Client: This site on fumarate hydratase from Enterobacterales poses a mixed chemical problem. Its helices expose greasy side chains right beside charged and polar ones, so an antibody has to cover the former without leaving the latter short of partners.

The target sequence is: MTDSQNEDELIKSTYWEACRLTGMVCLSKAGNGEEISREEIKRDLLLLLREQVNKTDEAEPALIFAIEQLMEPPL

The starting antibody Fv is: VH: EVQLVQSGAEVKKPGSSVKVSCKASGYDFLYSFIHWVRQAPGQGLEWIGEIFPKLGAANYNQKFKDRATLTVDKSTSTAYMELSSLRSEDTAVYYCARVLSPNRPAHGFTIWGQGTLVTVSS VL: DIQMTQSPSSVSASVGDRVTITCKASQGISNNFAWYQQKPGKSPKLLIYAGSNLASGVPSRFSDSGSGTDFTLTISSLQPEDFATYFCQQLYSDPLTFGGGTKVEIK

A model of the two together, with the target as the first chain:
């Protein structure tokens, strides 16, 4: 595999894992009757990231990517 | 050596803003949350919020959501806490702090800045 | 918000005494819990974290017991350097909250 193909596969994998984590948060909030919005989903993902960093001293790329996509767009 | 070094004491008038800095050294600044906590004179500790420097993504105590702004400068490994619309009850020592877990789980703020006294007086 | 109700607010004790400080969370927080010591004019210092783990350099006379909602810090034999204010903290959910503090005075 070329370096370009390896990068493409990593990007796809990270993207789908980010979608999985975001979907999990959305469905959990729906099941609990909680508000669902860009800010509320981002906040829940950020809390997951804090728990991960606190427990493992590592930050999962898919969590970072998902939070970044939900942040306010730059000007 | 892991350190958090804060900016010096400030005296402010009601209605103004203050921006406290917290320079980090000795660890991977981008991938560790920085927390901000304050302590009014003779009082307990109050959590203001946290920021993840890699993203500049912040999470706030709802009490401060409308007045506090947490930011970072990645190039200088410095975190900032800005508090606007200051009142006399905002007089406190402001701390930055972090959780250290270099090879094991940690629950608690292991590293604290030295504190920055902010006095709000008319 | 999770309230951390800490008691007593102050205690006056002699060197060698056993001192007990309690902290009650308004809901279960598992082991997402910490104790801090703060001496006058200084930043807080972590004593105990994640259940009963002593932070680096903390003497073994400090211990924690409890579960879920009720937590107890014990100083088994009070020393002169233990004069300080002690705080509990939950790290289970936002906002992160602290107990009101317990001032330990040594005569």
């Amino acid at each position: 595999m070329t370096d370009s193909q390896n990068e493409d596969e990593l990007i796809k994998s990270t993207y789908w894992e980010a979608c999985r984590l975001t979907g999990m948060v959305c469905l959990s909030k729906a099941g609990n009757g909680e508000e669902i919005s860009r800010e509320e989903i981002k906040r829940d993902l950020l809390l997951l990231l804090r728990e991960q960093v606190n427990k493992t001293d590592e930050a999962e790329p898919a969590l970072i990517f998902a939070i970044e996509q939900l942040m306010e767009p730059p000007l | 050596e892991v350190q958090l070094v804060q900016s010096g004491a400030e005296v402010k008038k009601p209605g103004s803003s203050v921006k406290v800095s917290c320079k980090a050294s000795g660890y991977d600044f981008l991938y560790s949350f920085i927390h901000w906590v304050r302590q009014a004179p003779g009082q307990g500790l109050e959590w203001i919020g946290e920021i993840f420097p890699k993203l500049g993504a912040a999470n706030y105590n709802q009490k401060f959501k409308d007045r506090a702004t947490l930011t970072v400068d990645k190039s200088t490994s410095t975190a900032y806490m800005e508090l606007s619309s200051l009142r006399s009850e905002d007089t406190a020592v402001y701390y930055c702090a972090r959780v250290l877990s270099p090879n094991r789980p940690a629950h608690g703020f292991t590293i604290w800045g030295q504190g920055t006294l902010v006095t709000v007086s008319s | 918000d999770i309230q951390m109700t800490q008691s007593p607010s102050s205690v006056s004790a002699s060197v060698g005494d056993r001192v007990t400080i309690t902290c009650k969370a308004s809901q279960g927080i598992s082991n997402n819990f910490a104790w801090y010591q703060q001496k006058p004019g200084k930043s807080p210092k972590l004593l105990i974290y994640a259940g009963s783990n002593l932070a680096s350099g903390v003497p073994s006379r400090f211990s924690d017991s409890g579960s879920g909602t009720d937590f107890t810090l014990t100083i088994s034999s009070l020393q002169p350097e233990d004069f300080a204010t002690y705080f509990c903290q939950q790290l289970y959910s936002d906002p992160l909250t602290f107990g009101g503090g317990t001032k330990v005075e040594i005569k």

Consultant: The structures and the changes in binding are all computed predictions, not measurements. Numbering is sequential along each chain, with no antibody scheme applied.

At the start, heavy-chain Phe33 lies against target Leu46, Leu49, Arg50 and Val53. Heavy-chain Tyr31, Phe52 and Leu55 gather around target Ile64, while heavy-chain Glu50 and light-chain Asp94 form salt bridges with target Arg50. Each trial is built on and compared with the best design so far, called the reference.

Client: What does light-chain D94Y do?

Consultant: It is predicted to weaken binding greatly. Light-chain Asp94 pairs with target Arg50, and tyrosine cannot supply that negative charge. The variant has no reliable bound structure, so blaming the lost salt bridge is an inference.

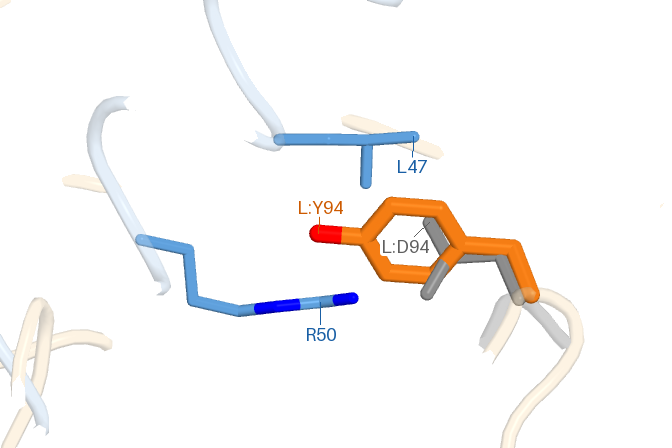
Light-chain D94Y is overlaid on the reference pose, with the old side chain gray, the new one orange, and target Leu47 and Arg50 blue. Each close-up shows one of several predicted models, with close polar atoms joined by dashes; a bond that most other predictions lack is treated as absent in the text.

Client: And heavy-chain P105W?

Consultant: This too is predicted to weaken binding sharply. Heavy-chain Pro105, in CDR-H3, only grazes target Lys55, and the tryptophan variant cannot be placed with confidence. A bulky aromatic ring may suit this loop poorly, but the contacts do not explain so large a loss.

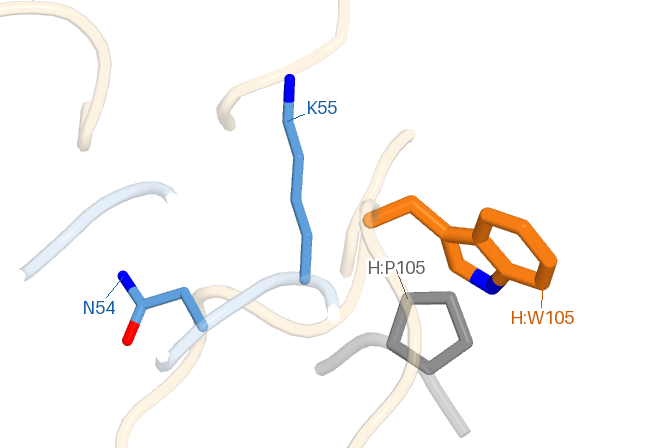
Heavy-chain P105W is overlaid on the reference pose near target Asn54 and Lys55.

Client: What about the neighboring edit, heavy-chain R104G?

Consultant: It is predicted to strengthen binding, and the variant becomes the reference. The arginine has no lasting contact with the target, whereas glycine brushes target Asn54 and Lys55. Removing a positive charge near that lysine may help, as may glycine's freer backbone.

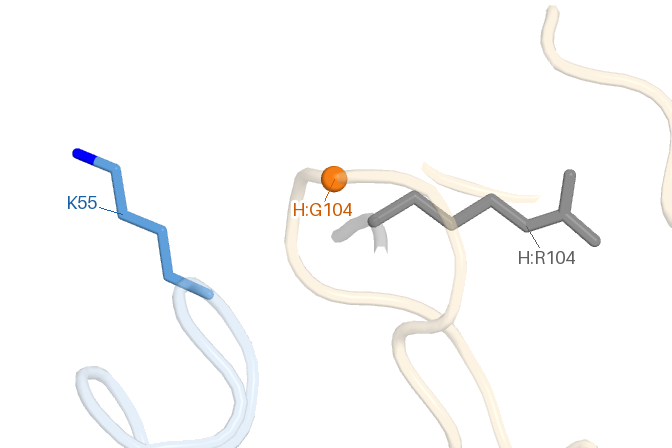
Heavy-chain R104G is shown beside target Lys55.

Client: How does heavy-chain S101A fare?

Consultant: Predicted binding is about the same, so the reference stays. In CDR-H3, heavy-chain Ser101 hydrogen-bonds to the backbone of target Asn54. Alanine gives up that bond but rests against target Asn54 and Asp57, which may be a roughly even trade.

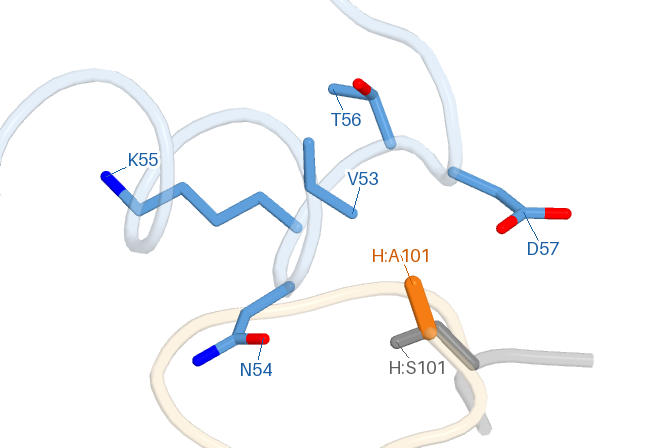
Heavy-chain S101A is shown with the target stretch from Val53 to Asp57.

Client: What happens with heavy-chain F33D+H35D+N59L?

Consultant: Together they are predicted to weaken binding severely. In the reference, heavy-chain Phe33 covers a largely hydrophobic patch, heavy-chain His35 skims target Arg50, and heavy-chain Asn59 lightly meets target Arg43, Leu46, Leu47 and Arg50. No dependable pose emerges for the variant. Putting a carboxylate against leucines and valine is probably costly, but the edits cannot be separated here.

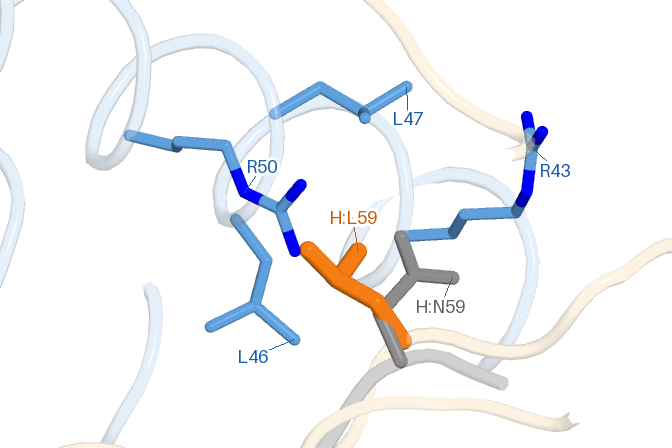
Heavy-chain N59L is shown with target Arg43, Leu46, Leu47 and Arg50.

Client: And light-chain N32Y?

Consultant: It leaves predicted binding essentially unchanged and is not kept. The asparagine, in CDR-L1, has no steady partner on the target, while the longer tyrosine reaches target Glu51 with a hydrogen bond. Such a bond may do little more than replace one to water.

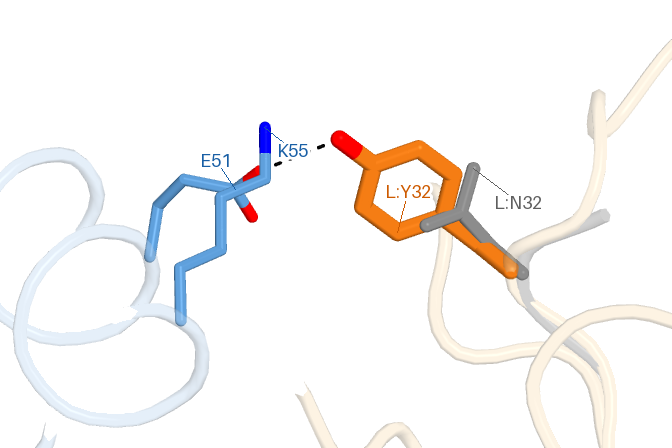
Light-chain N32Y is shown with target Glu51 and Lys55.

Client: What comes of heavy-chain L55K+S101M+P105Y?

Consultant: Binding is predicted to weaken greatly. Heavy-chain Leu55, in CDR-H2, sits against target Ile64, Ile67 and Glu68. Lysine could in principle pair with the glutamate, but it also brings charge to the isoleucines. The other edits remove the serine's hydrogen bond to target Asn54 and put a large ring where proline brushes target Asn54 and Lys55. The variant's placement is uncertain, and any of these could contribute.

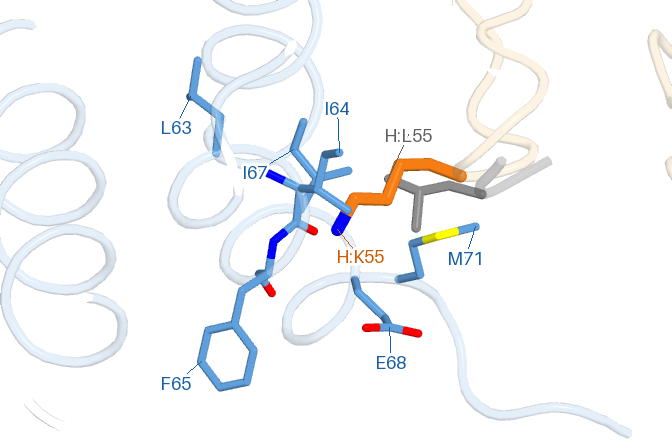
Heavy-chain L55K is overlaid on the reference pose, with target residues including Ile64, Ile67 and Glu68.

Client: How about heavy-chain S101A+P102D+A106Q?

Consultant: The prediction is for little change in binding, so the reference stands. Heavy-chain Ala101 trades the serine's hydrogen bond for contact with target Asn54, Lys55 and Asp57. At heavy-chain positions that previously make little or no contact, Asp102 grazes target Lys55 and Gln106 leans on it. Heavy-chain Arg98 also gains a salt bridge to target Asp57, and heavy-chain Asn103 and Gly104 form backbone hydrogen bonds with target Lys55. The cost of stripping water from these polar groups may cancel the gains.

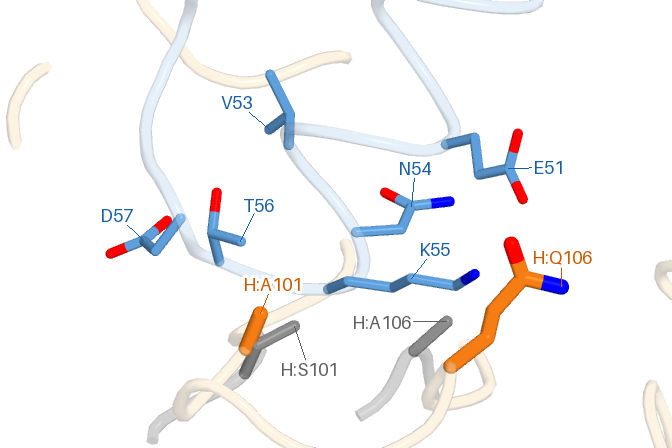
Heavy-chain S101A+A106Q is shown with target residues including Asn54, Lys55 and Asp57.

Client: What does heavy-chain F33I do?

Consultant: On its own, it is predicted to weaken binding drastically. The phenylalanine in CDR-H1 spans target Leu46, Leu49, Arg50 and Val53, and with isoleucine there is no trustworthy pose. Hydrophobicity alone seems insufficient, since a smaller, branched side chain probably cannot cover the same surface as a flat ring.

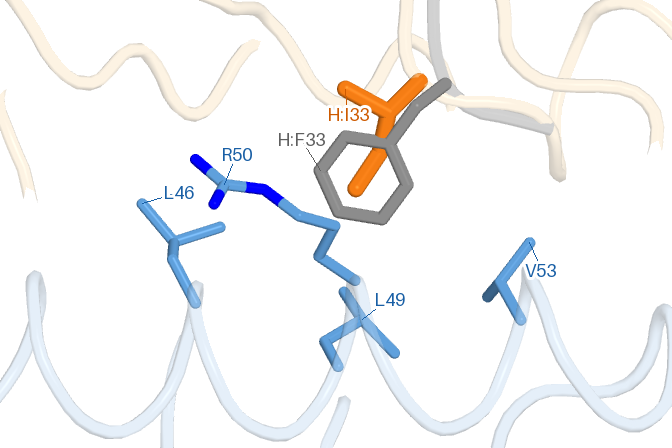
Heavy-chain F33I is shown with target Leu46, Leu49, Arg50 and Val53.

Client: And light-chain L96W?

Consultant: This edit is predicted to strengthen binding, and it joins heavy-chain R104G in the reference. The leucine, in CDR-L3, hardly reaches target Arg50, but tryptophan lies against it. A broad, electron-rich ring is a good partner for arginine's flat, positive end, which plausibly explains the gain.

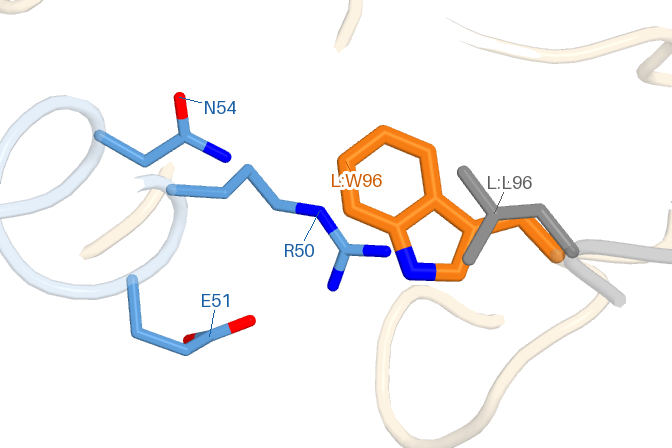
Light-chain L96W is shown with target Arg50, Glu51 and Asn54.

Client: What about heavy-chain A106I?

Consultant: Predicted binding holds about level, and the edit is not kept. Isoleucine turns alanine's glancing contact with target Asn54 into a fuller one. Extra hydrocarbon against a polar residue probably earns little.

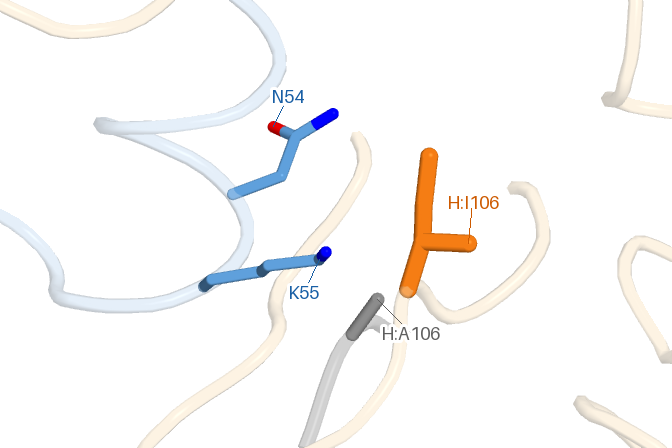
Heavy-chain A106I is shown with target Asn54 and Lys55.

Client: How does heavy-chain S101A behave on the present reference?

Consultant: Again no real change in binding is predicted, and serine stays. The hydrogen bond to the backbone of target Asn54 disappears, leaving only a faint contact with that residue. This suggests the bond contributes little overall.

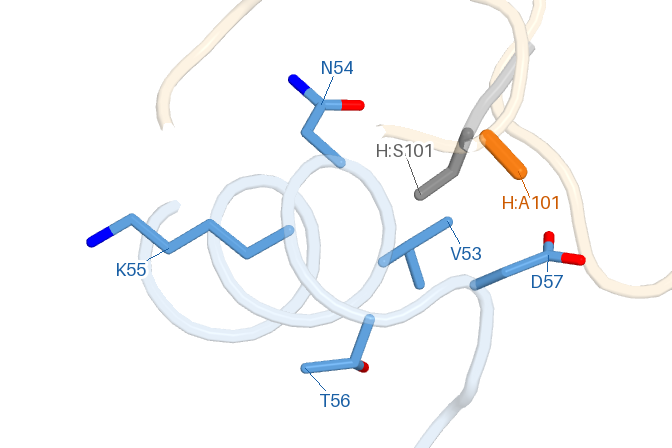
Heavy-chain S101A is shown beside target Val53 through Asp57.

Client: What is the result of heavy-chain Y31Q+F33Y+G104V?

Consultant: The combination is predicted to weaken binding greatly. Heavy-chain Gln31 loses the tyrosine's contact with target Ile64 and only skims target Val53 and Ala59. Heavy-chain Tyr33 hydrogen-bonds to the backbone of target Leu46 and Arg50 and still rests on target Leu49 and Arg50, but loses the snug fit against target Leu46 and Val53. Heavy-chain Val104 lacks glycine's light touch on target Lys55. Lost hydrophobic coverage may outweigh the new bonds, though no single edit can be blamed.

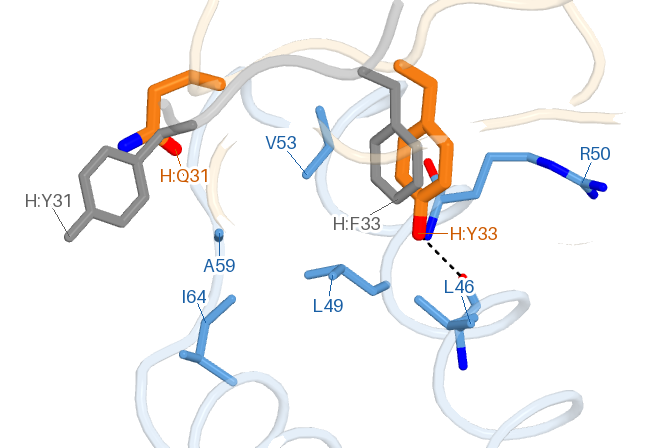
Heavy-chain Y31Q+F33Y is shown with target Leu46, Leu49, Arg50, Val53, Ala59 and Ile64.

Client: And heavy-chain A57Y?

Consultant: It is predicted to weaken binding, so alanine remains. Heavy-chain Ala57, in CDR-H2, fits against target Leu46 and Met71. Tyrosine keeps those contacts and adds target Lys42 and Ile67, while heavy-chain Tyr31 picks up target Ala59 and heavy-chain Leu55 picks up target Met71. These contacts do not explain the loss, although the ring may crowd a spot suited to something small.

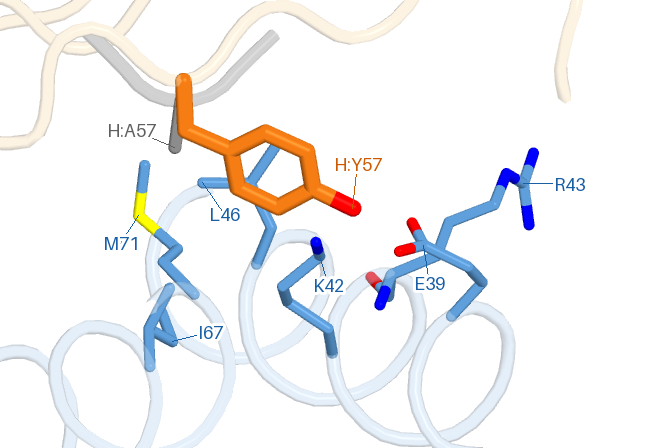
Heavy-chain A57Y is shown with target residues including Lys42, Leu46, Ile67 and Met71.

Client: How does heavy-chain F33Y+E50N+L55Y turn out?

Consultant: Binding is predicted to weaken steeply. The edits add a hydroxyl to the ring on the target's hydrophobic patch, remove the charge that pairs heavy-chain Glu50 with target Arg50, and enlarge the side chain facing target Ile64, Ile67 and Glu68. Each is a plausible liability, but there is no reliable pose to show the new contacts.

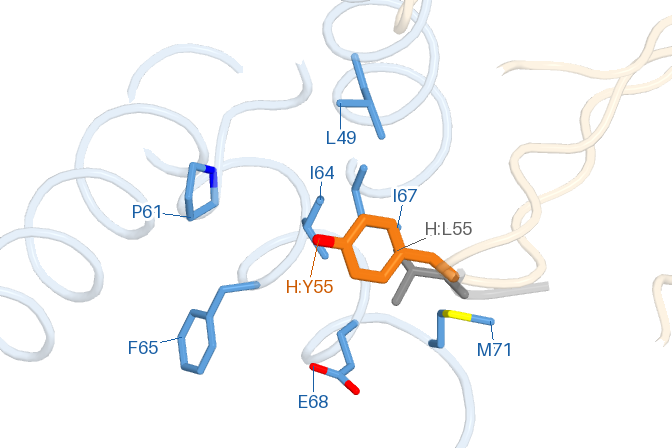
Heavy-chain L55Y is overlaid on the reference pose, with target residues including Ile64, Ile67 and Glu68.

Client: What about heavy-chain F33G+N59S+A106R?

Consultant: This set is also predicted to weaken binding greatly. Glycine removes the whole ring of heavy-chain Phe33, whereas heavy-chain Asn59 and Ala106 have only marginal contacts to lose. The variant cannot be positioned with any certainty. The missing ring is a likely factor, given heavy-chain F33I, but the other edits may matter too.

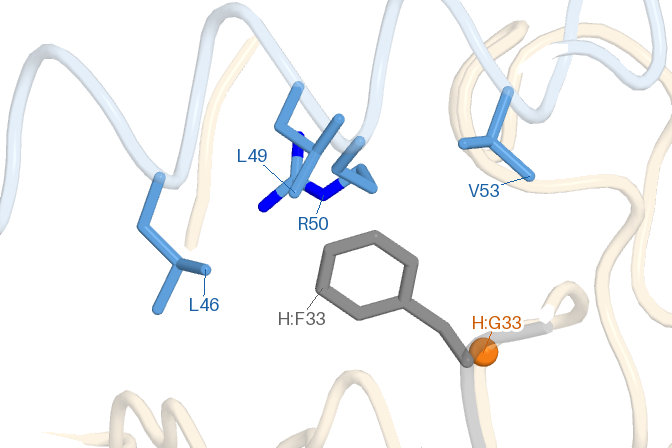
Heavy-chain F33G is overlaid on the reference pose with target Leu46, Leu49, Arg50 and Val53.

Client: What does heavy-chain V99E do?

Consultant: It is predicted to weaken binding by a wide margin. The valine, in CDR-H3, rests against target Asn54. Glutamate hydrogen-bonds to that residue and forms a salt bridge with target Arg50, but other contacts shift. Heavy-chain Tyr31 exchanges target Ile64 for Ala59, heavy-chain Glu50 loses its close packing with target Arg50, and heavy-chain Ser101 loses its hydrogen bond, while heavy-chain Asn59 settles against target Arg43 and Leu46. Burying another acid beside an already paired arginine may cost more than it returns.

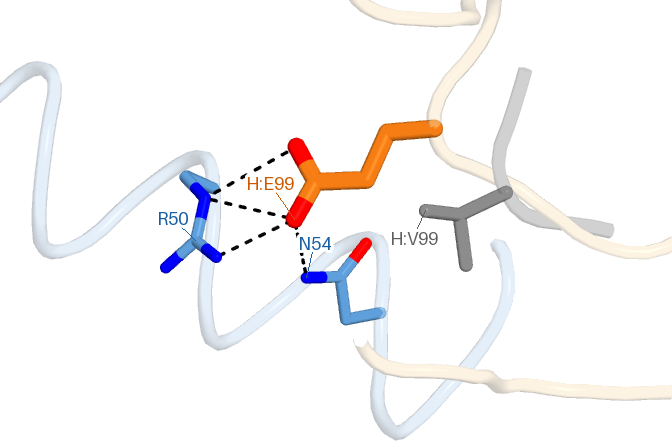
Heavy-chain V99E is shown with target Arg50 and Asn54.

Client: And heavy-chain A58T+P105I together with light-chain N32Y?

Consultant: The combination is predicted to strengthen binding and becomes the reference. Heavy-chain Thr58 grazes target Leu46, as alanine does. Heavy-chain Ile105 brushes target Lys55, where proline by now has no steady contact. Light-chain Tyr32, unlike asparagine, lies against target Glu51 and hydrogen-bonds to both it and target Lys55. Heavy-chain Arg98 also gains a salt bridge to target Asp57. The tyrosine alone is neutral on an earlier reference, so the credit belongs to the set.

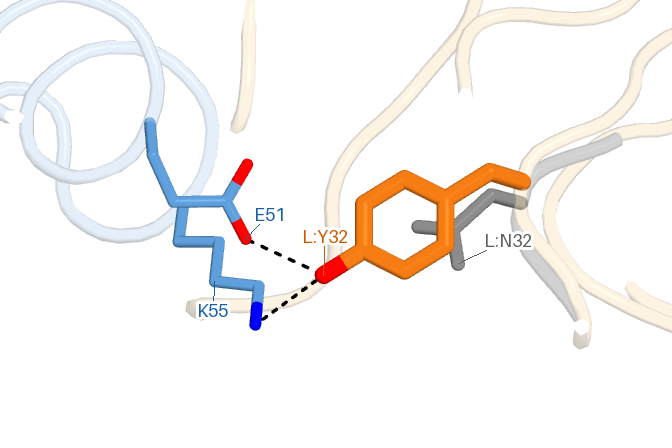
Light-chain N32Y is shown beside target Glu51 and Lys55.

Client: Which design is best overall?

Consultant: That one, carrying heavy-chain A58T+R104G+P105I and light-chain N32Y+L96W. Relative to the start, these edits are predicted to strengthen binding greatly, and the interface is modelled with confidence.

Its sequence is: VH: EVQLVQSGAEVKKPGSSVKVSCKASGYDFLYSFIHWVRQAPGQGLEWIGEIFPKLGATNYNQKFKDRATLTVDKSTSTAYMELSSLRSEDTAVYYCARVLSPNGIAHGFTIWGQGTLVTVSS VL: DIQMTQSPSSVSASVGDRVTITCKASQGISNYFAWYQQKPGKSPKLLIYAGSNLASGVPSRFSDSGSGTDFTLTISSLQPEDFATYFCQQLYSDPWTFGGGTKVEIK

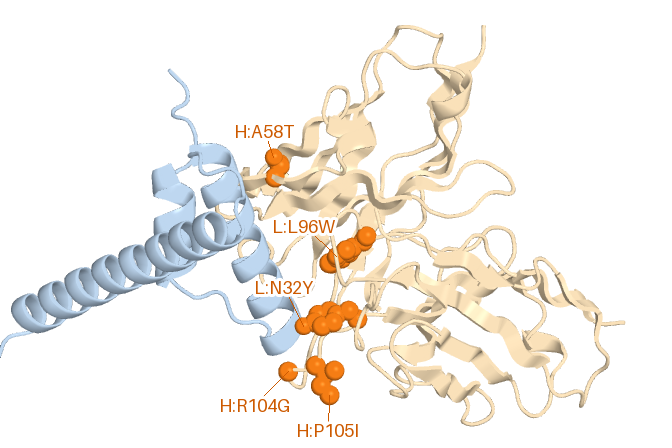
The whole final complex shows the target in pale blue, the binder in pale orange, and side chains that differ from the start as orange spheres.

Client: So what does this target want from a binder?

Consultant: The predictions favor a closely fitted hydrophobic core. Heavy-chain Phe33 supplies a flat ring over target Leu46, Leu49 and Val53. Heavy-chain Tyr31, Phe52 and Leu55 surround target Ile64, and a small heavy-chain Ala57 meets target Leu46 and Met71.

Around target Arg50, they favor acids at heavy-chain Glu50 and light-chain Asp94, plus the aromatic face of light-chain Trp96. In the final design, that aspartate also pairs with target Arg43.

Along the polar edge, they favor a nonpolar heavy-chain Val99 against target Asn54 and a minimal heavy-chain Gly104, whose backbone ends up hydrogen-bonded to that of target Lys55. Light-chain Tyr32 and heavy-chain Arg98 add partners for target Glu51, Lys55 and Asp57, though neither is shown to help alone.

The predictions argue against removing the ring at heavy-chain 33, replacing the acid at light-chain 94 with tyrosine, adding an acid at heavy-chain 99, or placing large aromatics at heavy-chain 57 or 105. Added contacts do not by themselves improve predicted binding, and the gains here all leave the existing core intact.